Mutating a minibinder against a response regulatory domain

The binder covers a mostly helical surface of a bacterial response regulatory domain-containing protein, where a hydrophobic patch of leucine, isoleucine and prolines lies beside two glutamates. All structures and binding effects described here are computed, and none is measured experimentally.

Target sequence: MSSISSRDDVFLGGVRVLVVDDSGPVRGLMTEILEQYGAAVTTVSSASEALEILAHERPDVLVSDLEMPDKDGYWLIGQIRGLPPWRGGATPAAALTGLTGPEERARILRAGFQYHIEKPVAPRKLAGIVAILAKAQSP

Starting binder, 81 residues: ETERARFRRAMDRLTELLARVFRFIRLNPEPSPAREEALELVDRYSEWYSSVPLEPGPIGAAEVERRADELERRFRAVRAM

The binder's first helix runs along the target from Pro25 to Gln36, while its second helix and a loop cover target Lys119 to Pro123. Each mutant is made from the best design so far, the incumbent, and its mutations are kept only if it does better.

The Phe22Gly and Arg26Lys mutant is predicted to bind far less tightly than the incumbent. In helix 1, Phe22 packs against target Leu29, Glu32, Ile33 and Pro123, and Arg26 forms salt bridges with target Glu32 and Glu35. No reliable pose emerges, and either the lost ring or the shorter cation could be responsible.

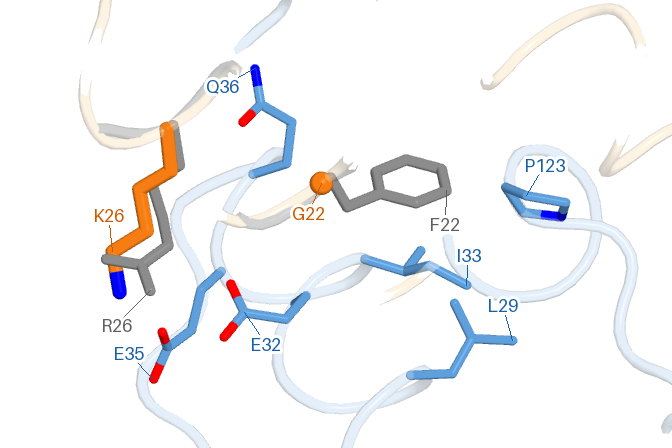
Phe22Gly and Arg26Lys on the earlier pose, old side chains gray and new orange, with target Leu29, Glu32, Ile33, Glu35, Gln36 and Pro123 blue. Dashes in these pictures mark polar contacts in a single prediction; the text goes by what most predictions agree on, which may be fewer bonds.

The predicted consequence of Phe22Tyr with Tyr49Phe is weaker binding. Tyr49, in helix 2, rests on target Leu29 and Pro120. One ring gains a hydroxyl in largely nonpolar surroundings and the other loses one, but their new contacts are uncertain.

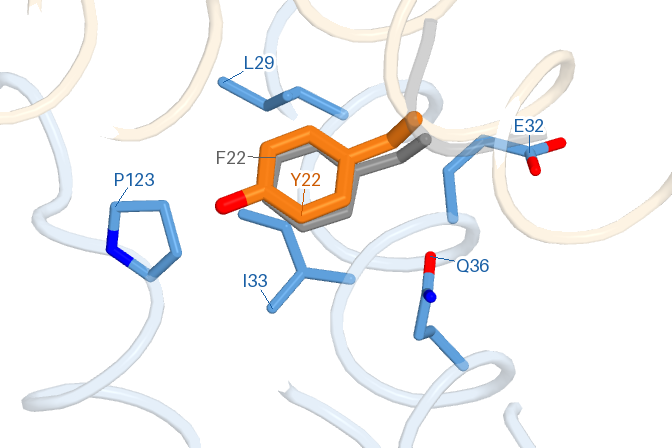
Phe22Tyr with target Leu29, Glu32, Ile33, Gln36 and Pro123.

The binder with Leu39Arg and Tyr49Trp should bind less avidly than the incumbent, according to the prediction. Leu39, in helix 2, has no stable target contact. Tryptophan may fit the tyrosine's site poorly, though the pose is unresolved and the added charge could also matter.

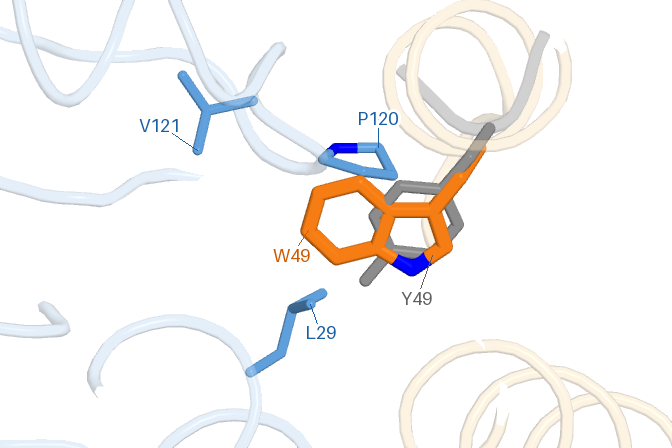
Tyr49Trp with target Leu29, Pro120 and Val121.

Once Thr15Trp and Ala19Met are made, the modelled interaction is severely undermined. Both small helix 1 residues lie against target Leu29, and Thr15 also meets target Pro25. The mutant cannot be placed confidently, perhaps because the added bulk holds the helices apart.

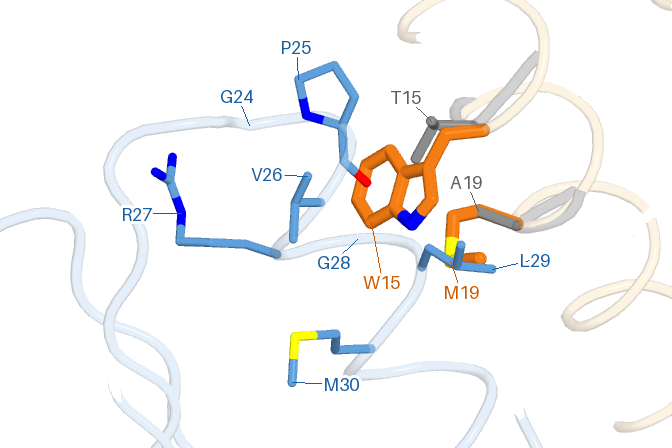
Thr15Trp and Ala19Met on the earlier pose, with target Gly24 through Met30.

The computed interface with Arg35Gln is likely worse than the incumbent's. Binder Arg35, in helix 2, only grazes target Gln36, and the mutant has no dependable pose, so contacts do not explain the loss.

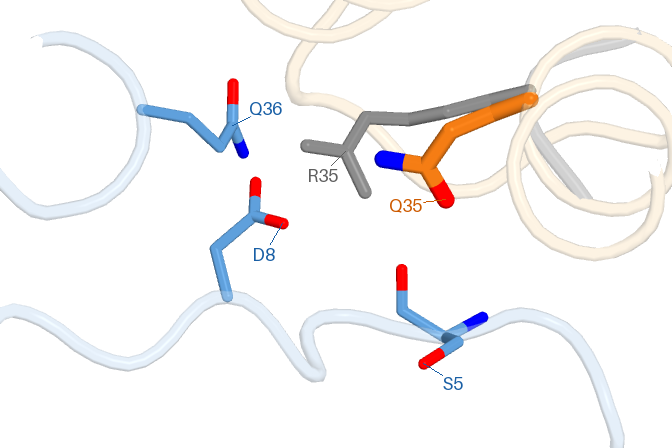
Arg35Gln on the earlier pose, with target Ser5, Asp8 and Gln36.

Predicted binding with Glu36Ala worsens. This helix 2 glutamate has no steady partner on the target, yet removing it leaves the pose uncertain. Again the contacts offer no reason.

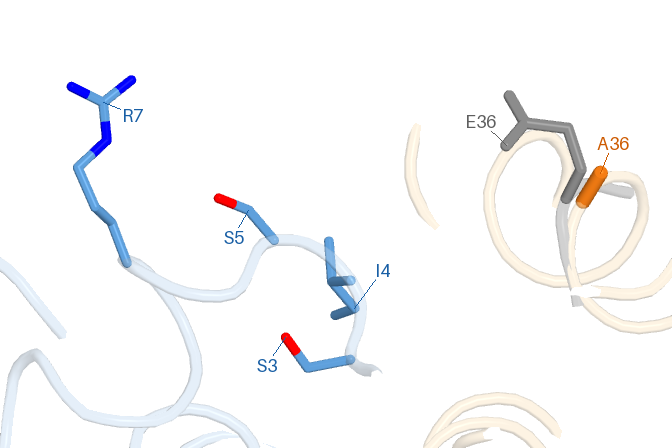
Glu36Ala with target Ser3, Ile4, Ser5 and Arg7.

The Leu18Arg and Arg26Tyr mutant is expected to bind much less tightly. Leu18, in helix 1, brushes target Leu29, so arginine could bring a charge near the hydrophobic patch, while tyrosine cannot replace the salt bridges of Arg26. Either might account for the lack of a clear pose.

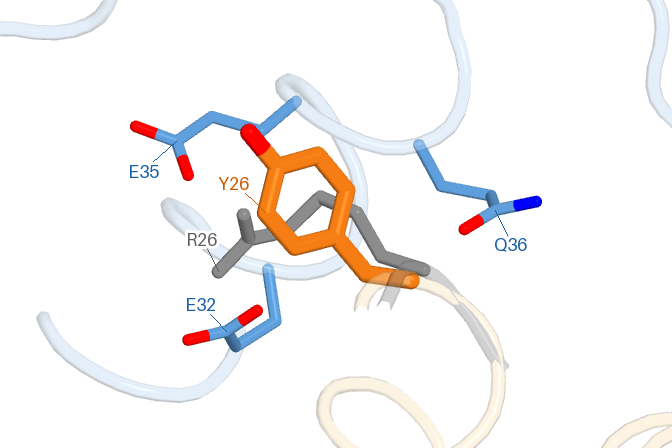
Arg26Tyr on the earlier pose, with target Glu32, Glu35 and Gln36.

Leu39His with Tyr49Ala results in weaker modelled binding and no trustworthy pose. Alanine removes the ring that covers target Leu29 and Pro120, a plausible cost, although the histidine's share cannot be separated.

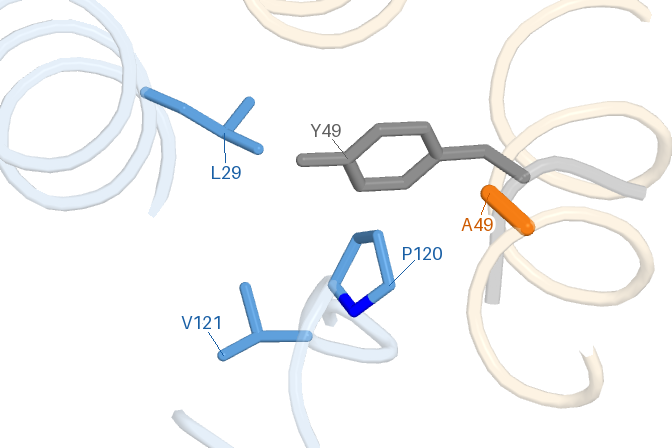
Tyr49Ala with target Leu29, Pro120 and Val121.

With Glu16Leu and Leu39Glu, the binder is expected to bind more avidly, and it becomes the incumbent. In helix 1, Leu16 packs against target Pro25 as the glutamate did, and a nonpolar side chain may suit that ring better. Position 39 has no lasting target contact before or after, and may favor glutamate if exposed to water. Neither mutation can take sole credit.

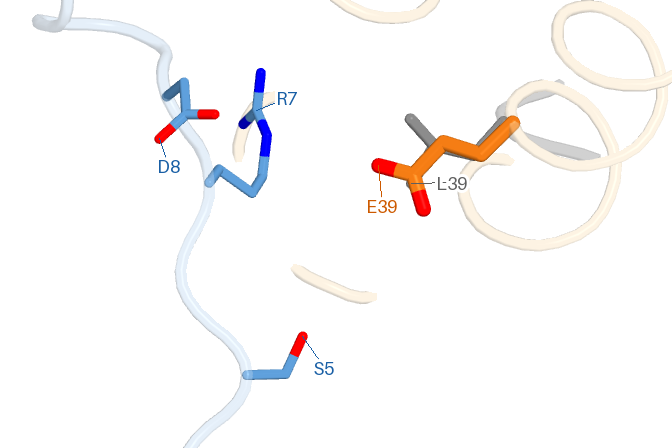
Leu39Glu with target Ser5, Arg7 and Asp8.

Once Pro29Lys is made, the predicted interaction is greatly strengthened, and the mutation is carried forward. Neither residue at this loop position holds on to the target, so contacts do not explain the gain. Releasing proline's backbone constraint may let the binder's helices settle better.

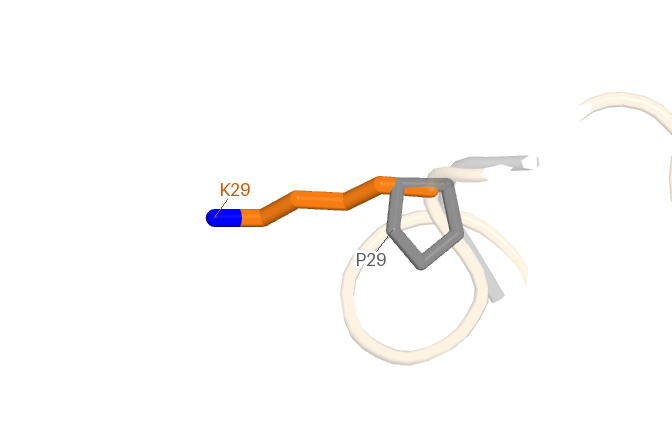
Pro29Lys, with no target residue close enough to draw.

The modelled interface with Phe7His and Thr15Ala is likely better than the incumbent's, and both helix 1 mutations are kept. Position 7 makes no steady target contact in either form. Ala15 retains the packing against target Pro25 and Leu29, and binder Met11 regains its starting contact with target Pro120. Small, helix-favoring alanine may fit more snugly, though its effect is not isolated.

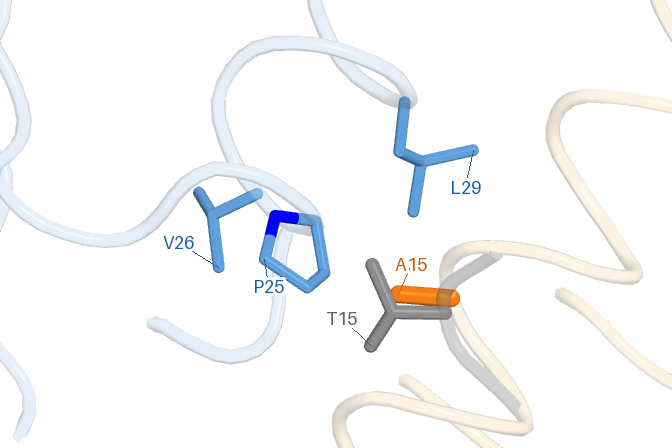
Thr15Ala with target Pro25, Val26 and Leu29.

Computed binding with Ser46Glu worsens sharply. This helix 2 position still packs against target Pro123 and even gains a salt bridge to target Arg124. The cost of fitting a larger, charged group there and stripping away its water may outweigh the new pairing.

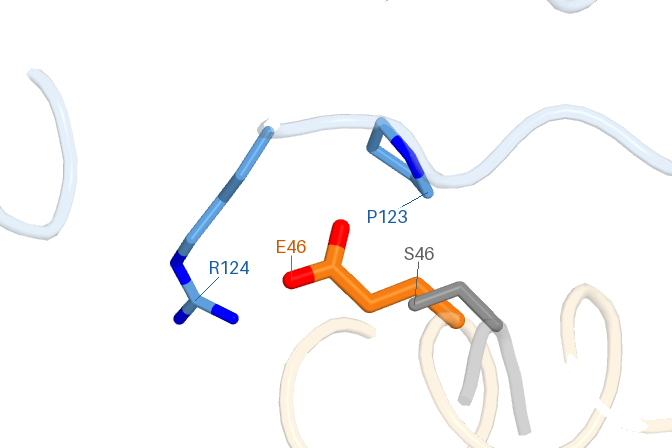
Ser46Glu with target Pro123 and Arg124.

The Arg26Pro mutant is predicted to bind far less tightly and has no convincing pose. The incumbent's arginine pairs with target Glu32 and Glu35 and leans on target Gln36. Proline removes the charge and probably distorts the end of helix 1 too.

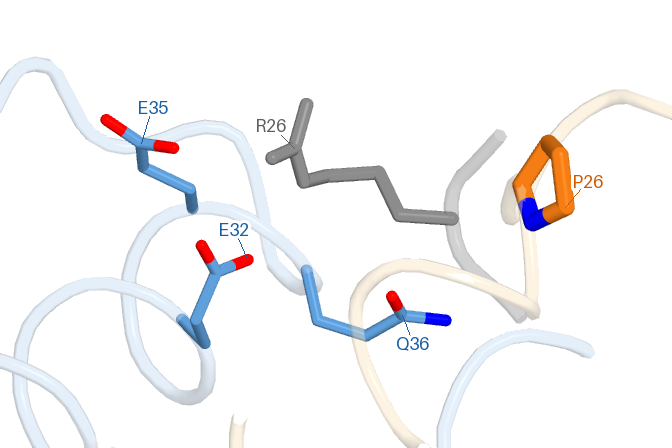
Arg26Pro on the earlier pose, with target Glu32, Glu35 and Gln36.

The expected consequence of Ile25Val with Ser50Leu is much weaker binding. Ile25, in helix 1, scarcely reaches target Gln36, whereas Ser50, in helix 2, sits against target Ala122. Leucine may crowd that loop, but no reliable pose confirms it.

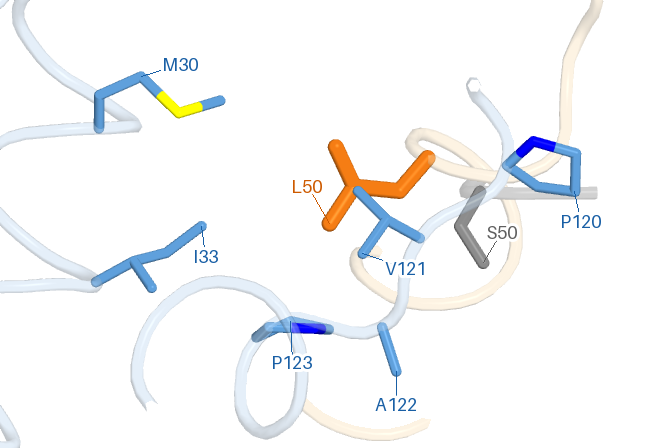
Ser50Leu with target Met30, Ile33 and Pro120 through Pro123.

The binder with Ala19Tyr and Ser50Tyr is predicted to bind far less avidly. Ala19 lies against target Leu29 and Glu32, and Ser50 against target Ala122. The new contacts are unresolved, but two large rings probably overfill these close approaches.

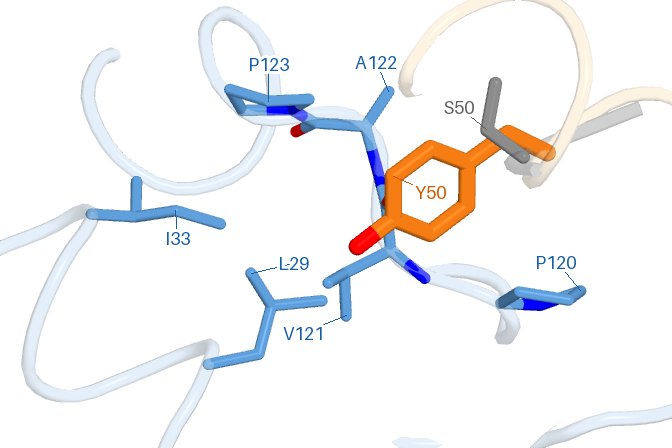
Ser50Tyr on the earlier pose, with target Leu29, Ile33 and Pro120 through Pro123.

After Ile25Tyr and Leu54Glu, the modelled interaction is roughly preserved, so the incumbent stays. Tyr25 packs against target Gln36 more fully than isoleucine does. In the loop, Glu54 loses leucine's contact with target Pro120 but stays on target Lys119 and adds a salt bridge to it. Gains and losses may cancel.

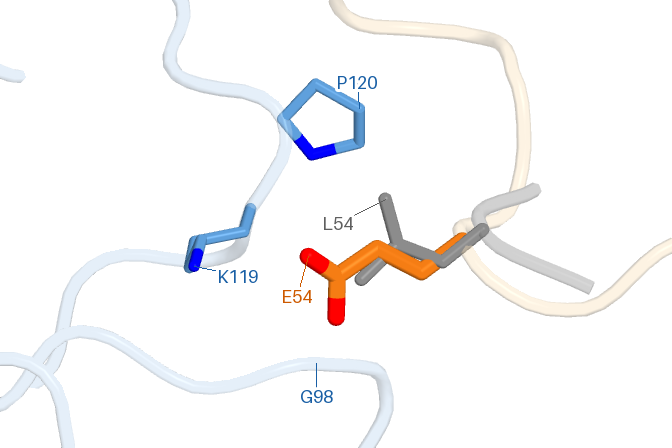
Leu54Glu with target Gly98, Lys119 and Pro120.

The predicted interface with Phe22Leu is likely on a par with the incumbent's, and the mutation is not kept. Leucine retains target Ile33 but trades target Leu29 and Pro123 for Glu32 and Gln36, with a backbone hydrogen bond to the latter. Binder Arg26 meanwhile stops packing on that glutamine. An aromatic ring thus seems dispensable here.

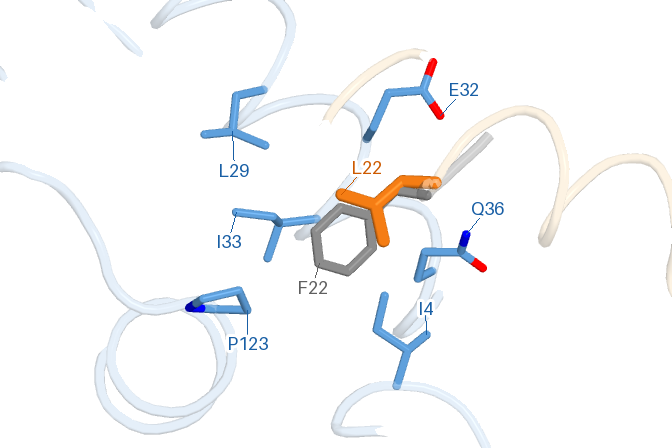
Phe22Leu with target Ile4, Leu29, Glu32, Ile33, Gln36 and Pro123.

Predicted binding with Arg35Ile holds, leaving the incumbent in place. The faint contact with target Gln36 disappears at no evident cost, so the earlier loss with glutamine is hard to blame simply on a missing arginine.

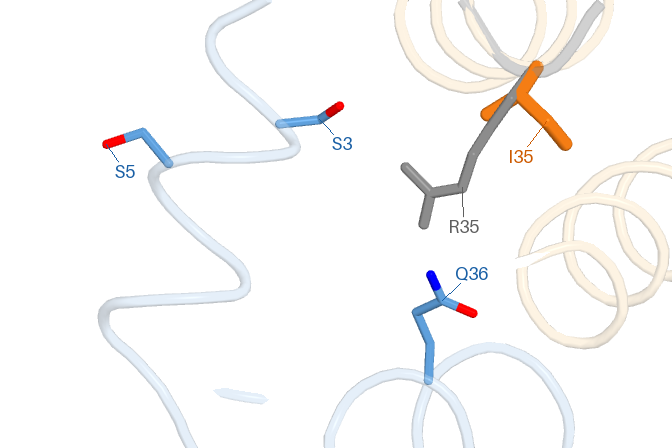
Arg35Ile with target Ser3, Ser5 and Gln36.

The Arg26Gln mutant is expected to bind far less tightly, and its pose is uncertain. Glutamine is polar and suits a helix but cannot form salt bridges with target Glu32 and Glu35, which suggests that arginine's charge and reach matter.

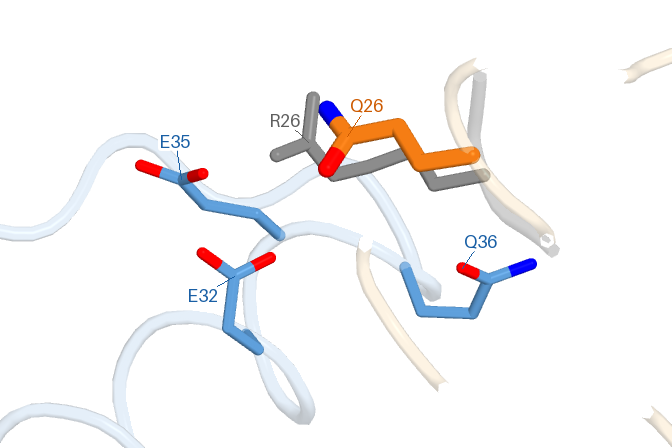
Arg26Gln with target Glu32, Glu35 and Gln36.

The best design overall carries Phe7His, Thr15Ala, Glu16Leu, Pro29Lys and Leu39Glu, and is predicted to bind far better than the start. In its confidently modelled interface, binder Glu39 and Val42 touch target Ser3 and Ile4 respectively, while Leu16 is no longer among the contacts.

Final sequence: ETERARHRRAMDRLALLLARVFRFIRLNKEPSPAREEAEELVDRYSEWYSSVPLEPGPIGAAEVERRADELERRFRAVRAM

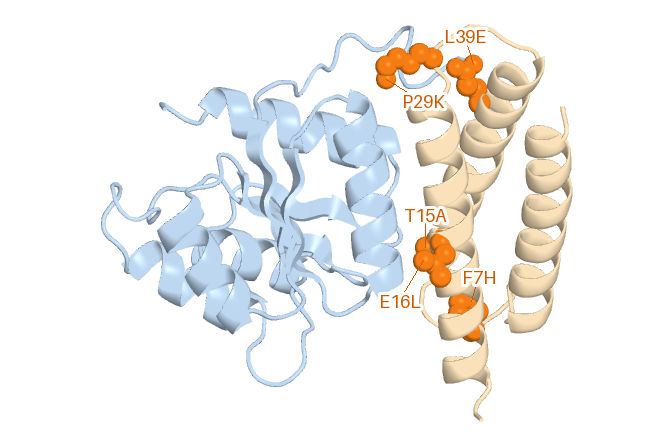
The final complex, target pale blue and binder pale orange, with side chains that differ from the start as orange spheres.

The predictions favor a binder that meets target Glu32 and Glu35 with arginines, at position 26 above all, supported by the untested Arg23. They favor covering the target's Leu29, Ile33, Pro120 and Pro123 with hydrophobic groups: phenylalanine at binder position 22, where leucine does about as well, together with Met11, Tyr49 and Leu54. Where the chains approach closely, small residues fare best, with alanine at 15 and 19 and serine at 46 and 50. Away from the contacts, lysine is strongly preferred to proline at binder position 29.

They argue against a neutral residue at 26 and against glutamate at 46, despite its salt bridge. On the weaker evidence of paired mutations, they also disfavor glycine at 22, replacing Tyr49, and bulky side chains at 15, 19 or 50.